User: Which surface of the target does this nanobody cover? Here are the starting sequences.

Target: MPESLFRNRVLKSLSPEDFALLRPSLHRVELDIKAQLEIAHQPIRNGYFPERGIASVVATMTGGRQCEVGIIGYDGMTGIALILGQDSSSNETYIQVAGNGWRLPVEIIRPAVAESPSLRTSVLDYAHAFLVQSSRTALVNGHSKIEERLARWLLMIHDRSDGDKIYLTHEFLATMLGARRPGVTTALQMLEYRGLVRAKRGEVTIIDRVGLMELTHGAYGEEEQRYFGLATAA

Nanobody: EVKLVESGGGLVQPGGSLRLSCAASGSSFILDVMGWYRQTPGKQRDLVADITIGGNPLYGDSVKGRFTISRDNTKNTVYLQMNSLKPEDTAVYYCYGARKGLGLYWGQGTQVTVSS

Predicted structure:
Amino acid sequence: MPESLFRNRVLKSLSPEDFALLRPSLHRVELDIKAQLEIAHQPIRNGYFPERGIASVVATMTGGRQCEVGIIGYDGMTGIALILGQDSSSNETYIQVAGNGWRLPVEIIRPAVAESPSLRTSVLDYAHAFLVQSSRTALVNGHSKIEERLARWLLMIHDRSDGDKIYLTHEFLATMLGARRPGVTTALQMLEYRGLVRAKRGEVTIIDRVGLMELTHGAYGEEEQRYFGLATAA
Amino acid sequence: EVKLVESGGGLVQPGGSLRLSCAASGSSFILDVMGWYRQTPGKQRDLVADITIGGNPLYGDSVKGRFTISRDNTKNTVYLQMNSLKPEDTAVYYCYGARKGLGLYWGQGTQVTVSS
């Protein structure tokens, strides 16, 4: 079976005509850890389409407290605010897991979306999926325990990863979950004690994905599973 | 009106080589992208390789390292050098070209058959 030209779901879904609109300006790029793809309240210059790696979308309160409001991997694209008619985002977007992908200038994206109804539908479908992800994150942040939120976060990263290893620090997790570091450390130790993960410095390995899903008590549920086709893929 | 004319297809043994070419005629402009799709019976066309007017190539994973695409902008012509051919490379190869604002152009196709 021949391999697809793109792993990225948005690019993979394009018709030849929509691909031709974008191809002259489509450039392969490295996505280095901590690279800033969108800076809060500044003009967005490019959209990025990860092939490997993960970007974090982070909201910041006045006073500097932060929370991750969503993640973007091979399932999607950055530049969602551009698709929704804005020039900038109130959130920042940066690479949390290094990888590679594709970059397009805003000067190509905006006219192409305006000219092609099918391209517009493809990118708006992803914008809606991101809204659903962020809405679910808000629900979970308000109602789930720290260990359930951590389990959901690990599952979402795992969905967008090539293997079972996830590279992270406890400080980073605390920031992403909007929690104190000791609470995150305790929650991670509990997951390891239950045999769901193996933790070592800077790395967590998923051991029992099904058990991890069950631990979330629905924080990672059918919506998240259907999005990646996990219930129908065997 | 743009016309794409392919040449160079044929029958080869596994491990062999072929060179495809495709010339664009009937226009005063150079195409922004030229390249090749291929199609086996009952399947959709898959992108094999293309190259931009600036010389930026793109290869499908199954052909990377074996196929080389190049173009001559003065002749509005694209070339595909196919080395180390395998039976799974058997397909109809369609030249394509694109111009921003004008859409997509297709050739008539040329058969490539890799058989022992």

Expert: The target is an alphaproteobacterial cAMP-binding domain of the kind found in CRP or the regulatory subunits of cAMP-dependent protein kinases. The nanobody covers its helical stretch from Pro16 to Pro24, plus nearby Leu5 and Trp102. Numbering is sequential along each chain, with no antibody scheme. All structures and outcomes here are computed, and none has been checked by experiment.

User: What does V33Y+T52E do?

Expert: The binder's Val33, in CDR1, rests against the target's Arg23 and Pro24, while Thr52, in CDR2, grazes Arg23. The mutant scores below the starting design and has no reliable predicted placement. Tyrosine may be too bulky here, but either substitution could be responsible.

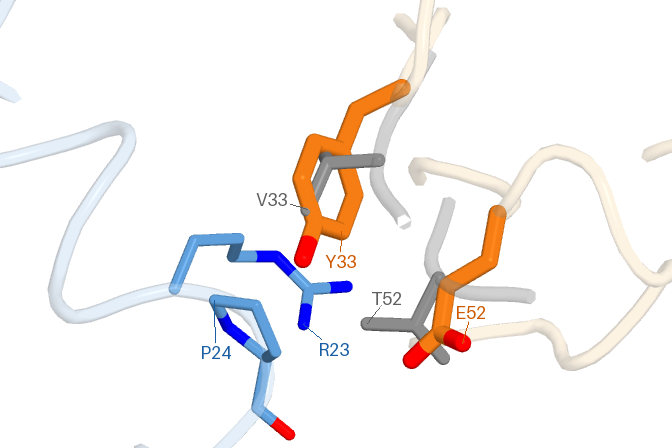
V33Y+T52E beside the target's Arg23 and Pro24, with old side chains gray, new ones orange and target residues blue. Each close-up shows one of several predicted models, with close polar atoms joined by dashes; the text follows the consensus of the predictions, so the two can differ.

User: And V33G+L104A?

Expert: Besides Val33, this changes the binder's Leu104, in CDR3, which lies against the target's Pro16, Glu17 and Ala20. The pair is predicted to be harmful, and the binding geometry becomes uncertain. Trimming both side chains plausibly removes too much nonpolar surface, though their effects cannot be separated.

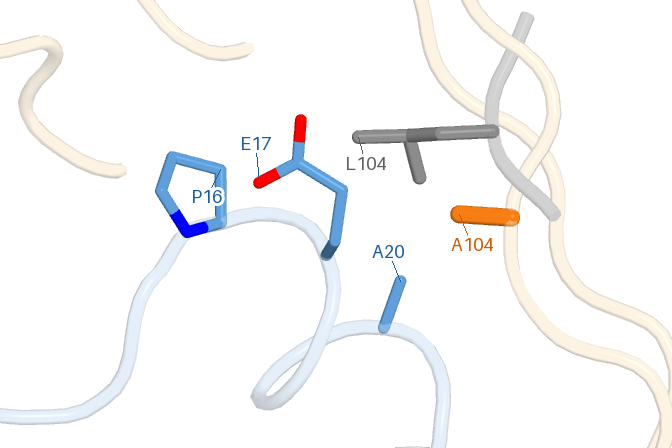
L104A with the target's Pro16, Glu17 and Ala20.

User: How does L58I fare?

Expert: The binder's Leu58, in CDR2, nestles among the target's Leu5, Arg23 and Trp102. Isoleucine scores below it, with no trustworthy arrangement of the complex. The two are equally large, but isoleucine branches closer to the backbone, which suggests that shape matters here.

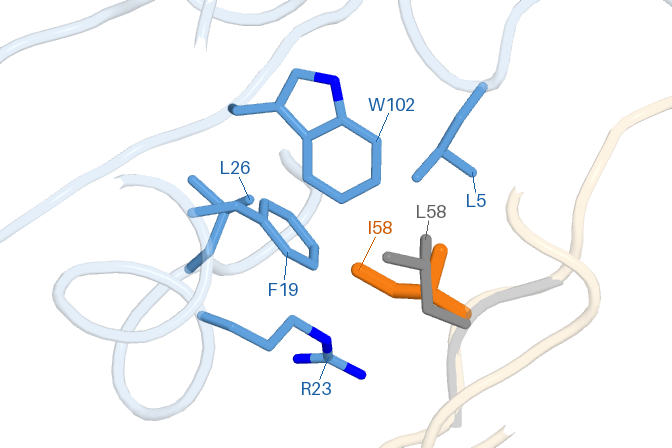
L58I, laid onto the earlier design's pose, with the target's Leu5, Phe19, Arg23, Leu26 and Trp102.

User: What about D50E?

Expert: The binder's Asp50, also in CDR2, forms a salt bridge with the target's Arg23. This substitution is predicted to be harmful and leaves the docking unresolved. Glutamate keeps the charge, so its extra methylene may put the carboxylate in the wrong place.

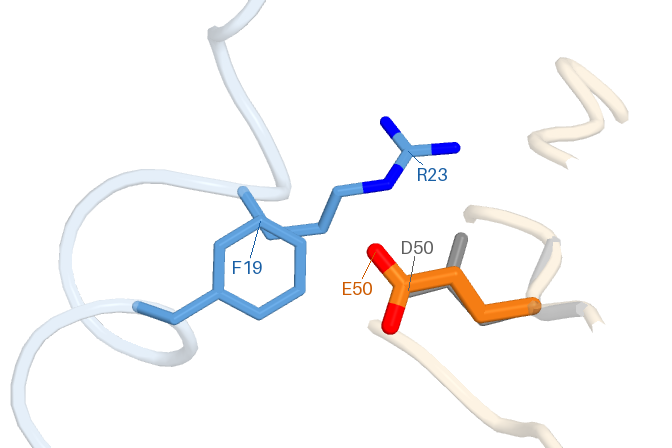
D50E, laid onto the earlier design's pose, with the target's Phe19 and Arg23.

User: What happens with N56I?

Expert: The binder's Asn56, in CDR2, has a backbone hydrogen bond to the target's Arg23. The mutant scores below the starting design, without a dependable pose. Isoleucine could in principle keep a backbone bond, so it may instead strain the loop or suit the charged surroundings poorly.

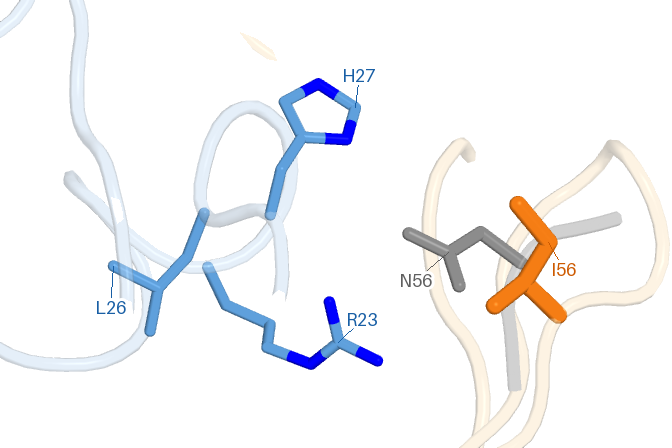
N56I with the target's Arg23, Leu26 and His27.

User: And next door, P57I?

Expert: The binder's Pro57 only brushes the target's Arg23. Replacing it is predicted to be helpful, and this mutant becomes the current lead. Ile57 touches Arg23 just as lightly, but the binder's Asn56 gains a hydrogen bond to that arginine. Removing proline's ring may let the loop position its neighbor better.

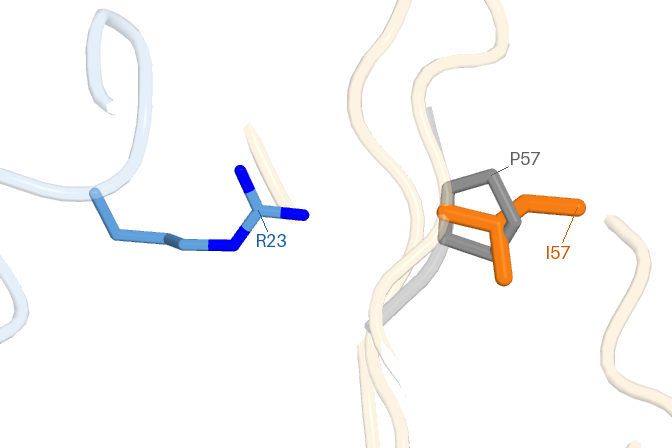
P57I with the target's Arg23.

User: What does L104V do on that background?

Expert: The binder's Leu104 starts against the target's Pro16, Glu17 and Ala20. The mutant scores above the current lead and replaces it. Val104 meets the target's Ala20 and Leu21, the binder's Tyr96 reaches Ala20, and its Ala98 and Lys100 reach the target's Pro24. CDR3 appears to settle differently along the helical stretch, which may matter more than valine itself.

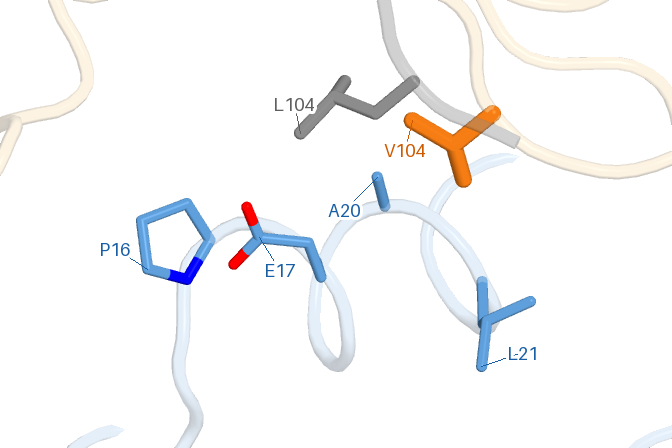
L104V with the target's Pro16, Glu17, Ala20 and Leu21.

User: How about N56D+G103V?

Expert: The binder's Asn56 hydrogen-bonds to the target's Arg23, while Gly103, in CDR3, has no lasting contact. Together the substitutions are predicted to be helpful, and both join the current lead. Asp56 forms salt bridges with the target's Arg23 and Arg28, and the binder's Ile57 gains a backbone hydrogen bond to Arg28. Val103 stays clear of the target. Charge pairing is the likely explanation, although neither substitution is assessed alone.

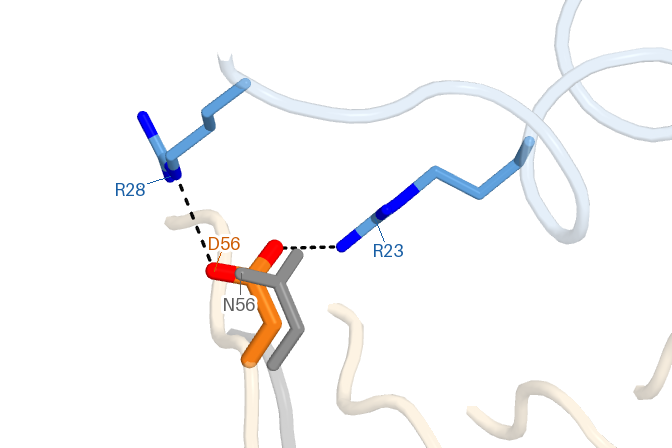
N56D with the target's Arg23 and Arg28.

User: What does V33A give?

Expert: The binder's Val33 still leans on the target's Arg23 and Pro24. Alanine is predicted to be harmless but no improvement, so valine stays. Ala33 only skims those residues, while the binder's Asp32 meets Pro24 and its Asp56 adds a backbone hydrogen bond to Arg23. These contacts may offset the lost packing.

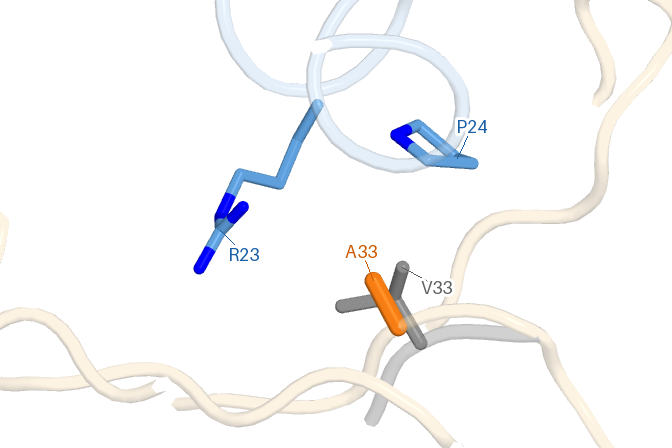
V33A with the target's Arg23 and Pro24.

User: And L31M+V104L?

Expert: The binder's Leu31, in CDR1, has no consistent contact, and Val104 sits against the target's Ala20 and Leu21. This mutant scores about level with the current lead, which is retained. Met31 makes no regular contact either, and Leu104 keeps valine's partners, so the interface seems little changed.

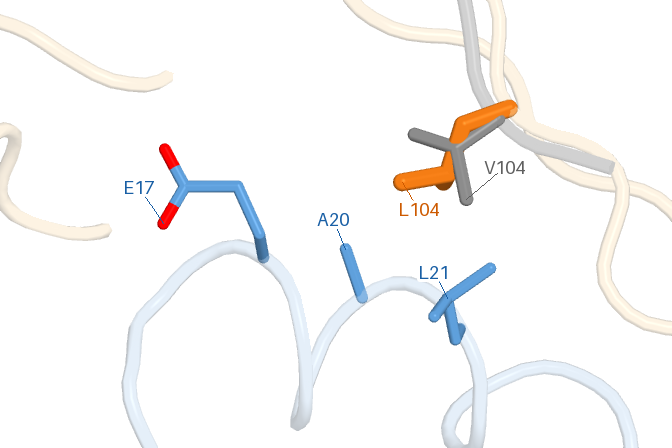
V104L, from the L31M+V104L mutant, with the target's Glu17, Ala20 and Leu21.

User: What does V104L do alone?

Expert: It replaces only the binder's valine beside the target's Ala20 and Leu21. The substitution is predicted to be harmless, with no gain, and is not carried forward. Leucine now touches those same residues rather than returning to Pro16 and Glu17. Either side chain apparently fits this background, so size alone does not explain valine's earlier advantage.

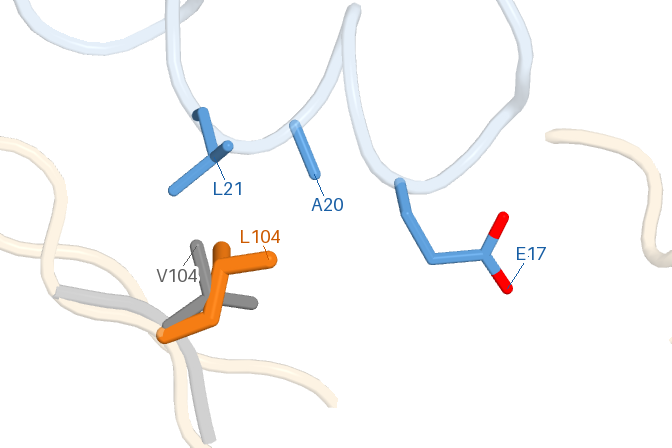
V104L with the target's Glu17, Ala20 and Leu21.

User: What about I53V+V104L?

Expert: The binder's Ile53, in CDR2, has no persistent partner, while Val104 meets the target's Ala20 and Leu21. The mutant scores much like the current lead, which stands. Val53 stays off the target and Leu104 keeps the same partners. The binder's framework Tyr37 gains a hydrogen bond to the backbone of the target's Pro16, apparently without net benefit.

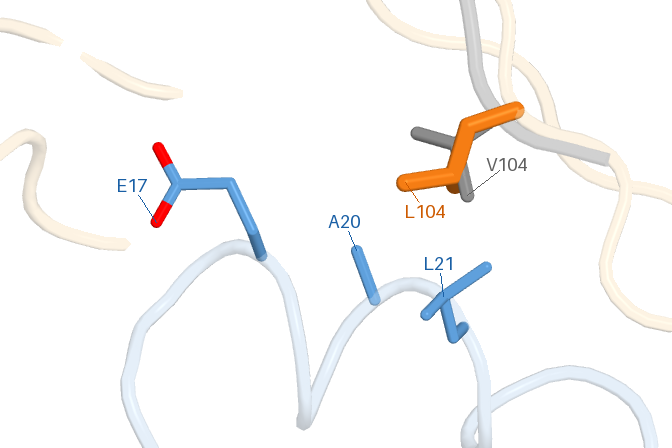
V104L, from the I53V+V104L mutant, with the target's Glu17, Ala20 and Leu21.

User: How does L58W+Y59V turn out?

Expert: In the current lead, the binder's Leu58 touches the target's Leu5, Phe19, Arg23 and Trp102, and Tyr59 just reaches Leu5. The mutant scores far below the lead. Trp58 retains only the Trp102 contact, and Val59 loses touch with the target. The indole ring probably cannot fit where leucine does, though the loss of tyrosine may contribute.

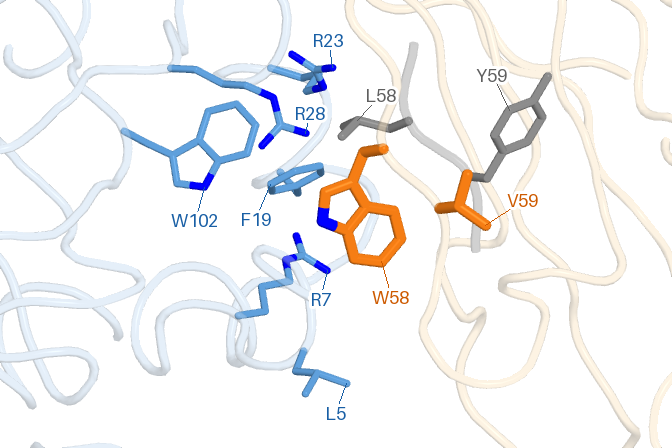
L58W+Y59V with the target's Leu5, Arg7, Phe19, Arg23, Arg28 and Trp102.

User: And D50P+L58H?

Expert: The binder's Asp50 pairs with the target's Arg23, and Leu58 occupies the largely hydrophobic patch beside it. This combination is predicted to be very harmful, and no convincing complex emerges. Proline cannot form the salt bridge and may distort the strand, while histidine brings a polar ring to the patch. Either could account for the drop.

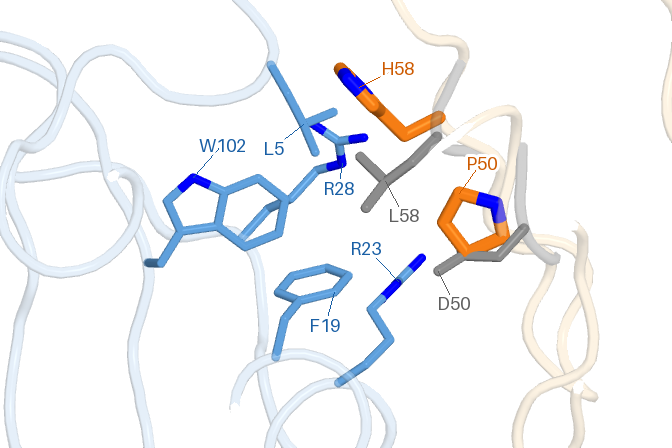
D50P+L58H, laid onto the earlier design's pose, with the target's Leu5, Phe19, Arg23, Arg28 and Trp102.

User: What does L31M do by itself?

Expert: The binder's Leu31 has no steady hold on the target. Methionine scores about the same, so the current lead is unchanged. It also stays out of contact, which probably explains the indifference.

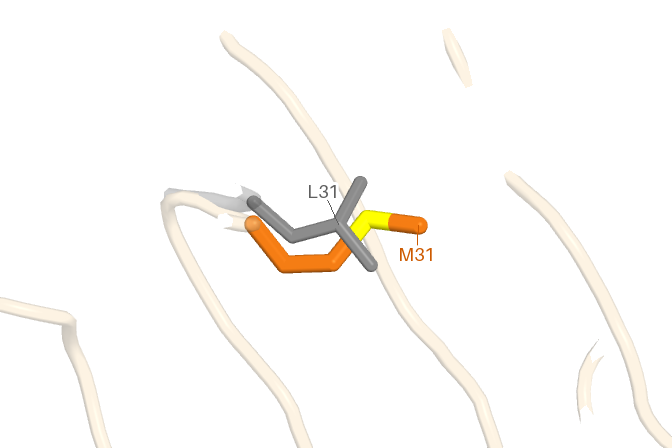
L31M, with no target residue close enough to be drawn.

User: Which design comes out best, and what does this target want from a binder?

Expert: The best carries N56D+P57I+G103V+L104V. It scores far above the starting design, and its predicted interface is confident.

Final nanobody: EVKLVESGGGLVQPGGSLRLSCAASGSSFILDVMGWYRQTPGKQRDLVADITIGGDILYGDSVKGRFTISRDNTKNTVYLQMNSLKPEDTAVYYCYGARKGLVVYWGQGTQVTVSS

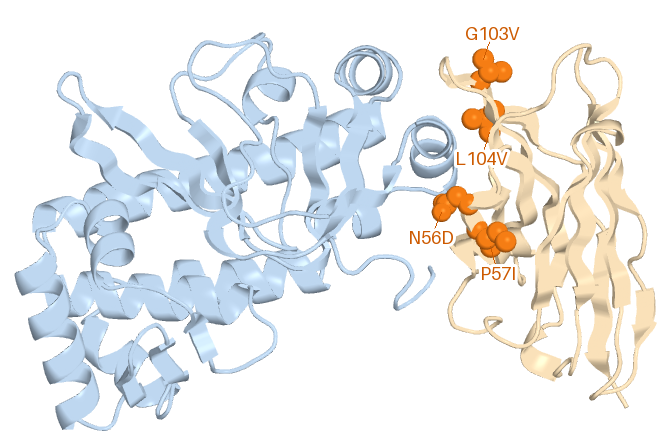
The whole final complex, with the target pale blue, the binder pale orange and side chains that differ from the start as orange spheres.

The predictions favor short acidic side chains facing the target's arginines: the binder's Asp50 against Arg23, and Asp56 against Arg23 and Arg28. They favor leucine at binder position 58, among the target's Leu5, Phe19, Arg23 and Trp102, and isoleucine over proline at 57, whose backbone bonds to Arg28.

Along the helical stretch, they favor modest nonpolar side chains: valine or alanine at binder position 33 against the target's Arg23 and Pro24, and valine or leucine at 104 against Ala20 and Leu21. The binder's Leu102 extends this surface to the target's Leu21, Pro111 and Ala112, and its framework covers Pro16 and Leu5, though those contacts are not probed by substitution. Binder positions 31 and 53 tolerate the conservative changes tried.

The predictions argue against glutamate at binder position 50 and isoleucine at 56 or 58. On the less direct evidence of paired substitutions, they also disfavor proline at 50, aromatic rings at 33 or 58, and stripping down 33 and 104 together.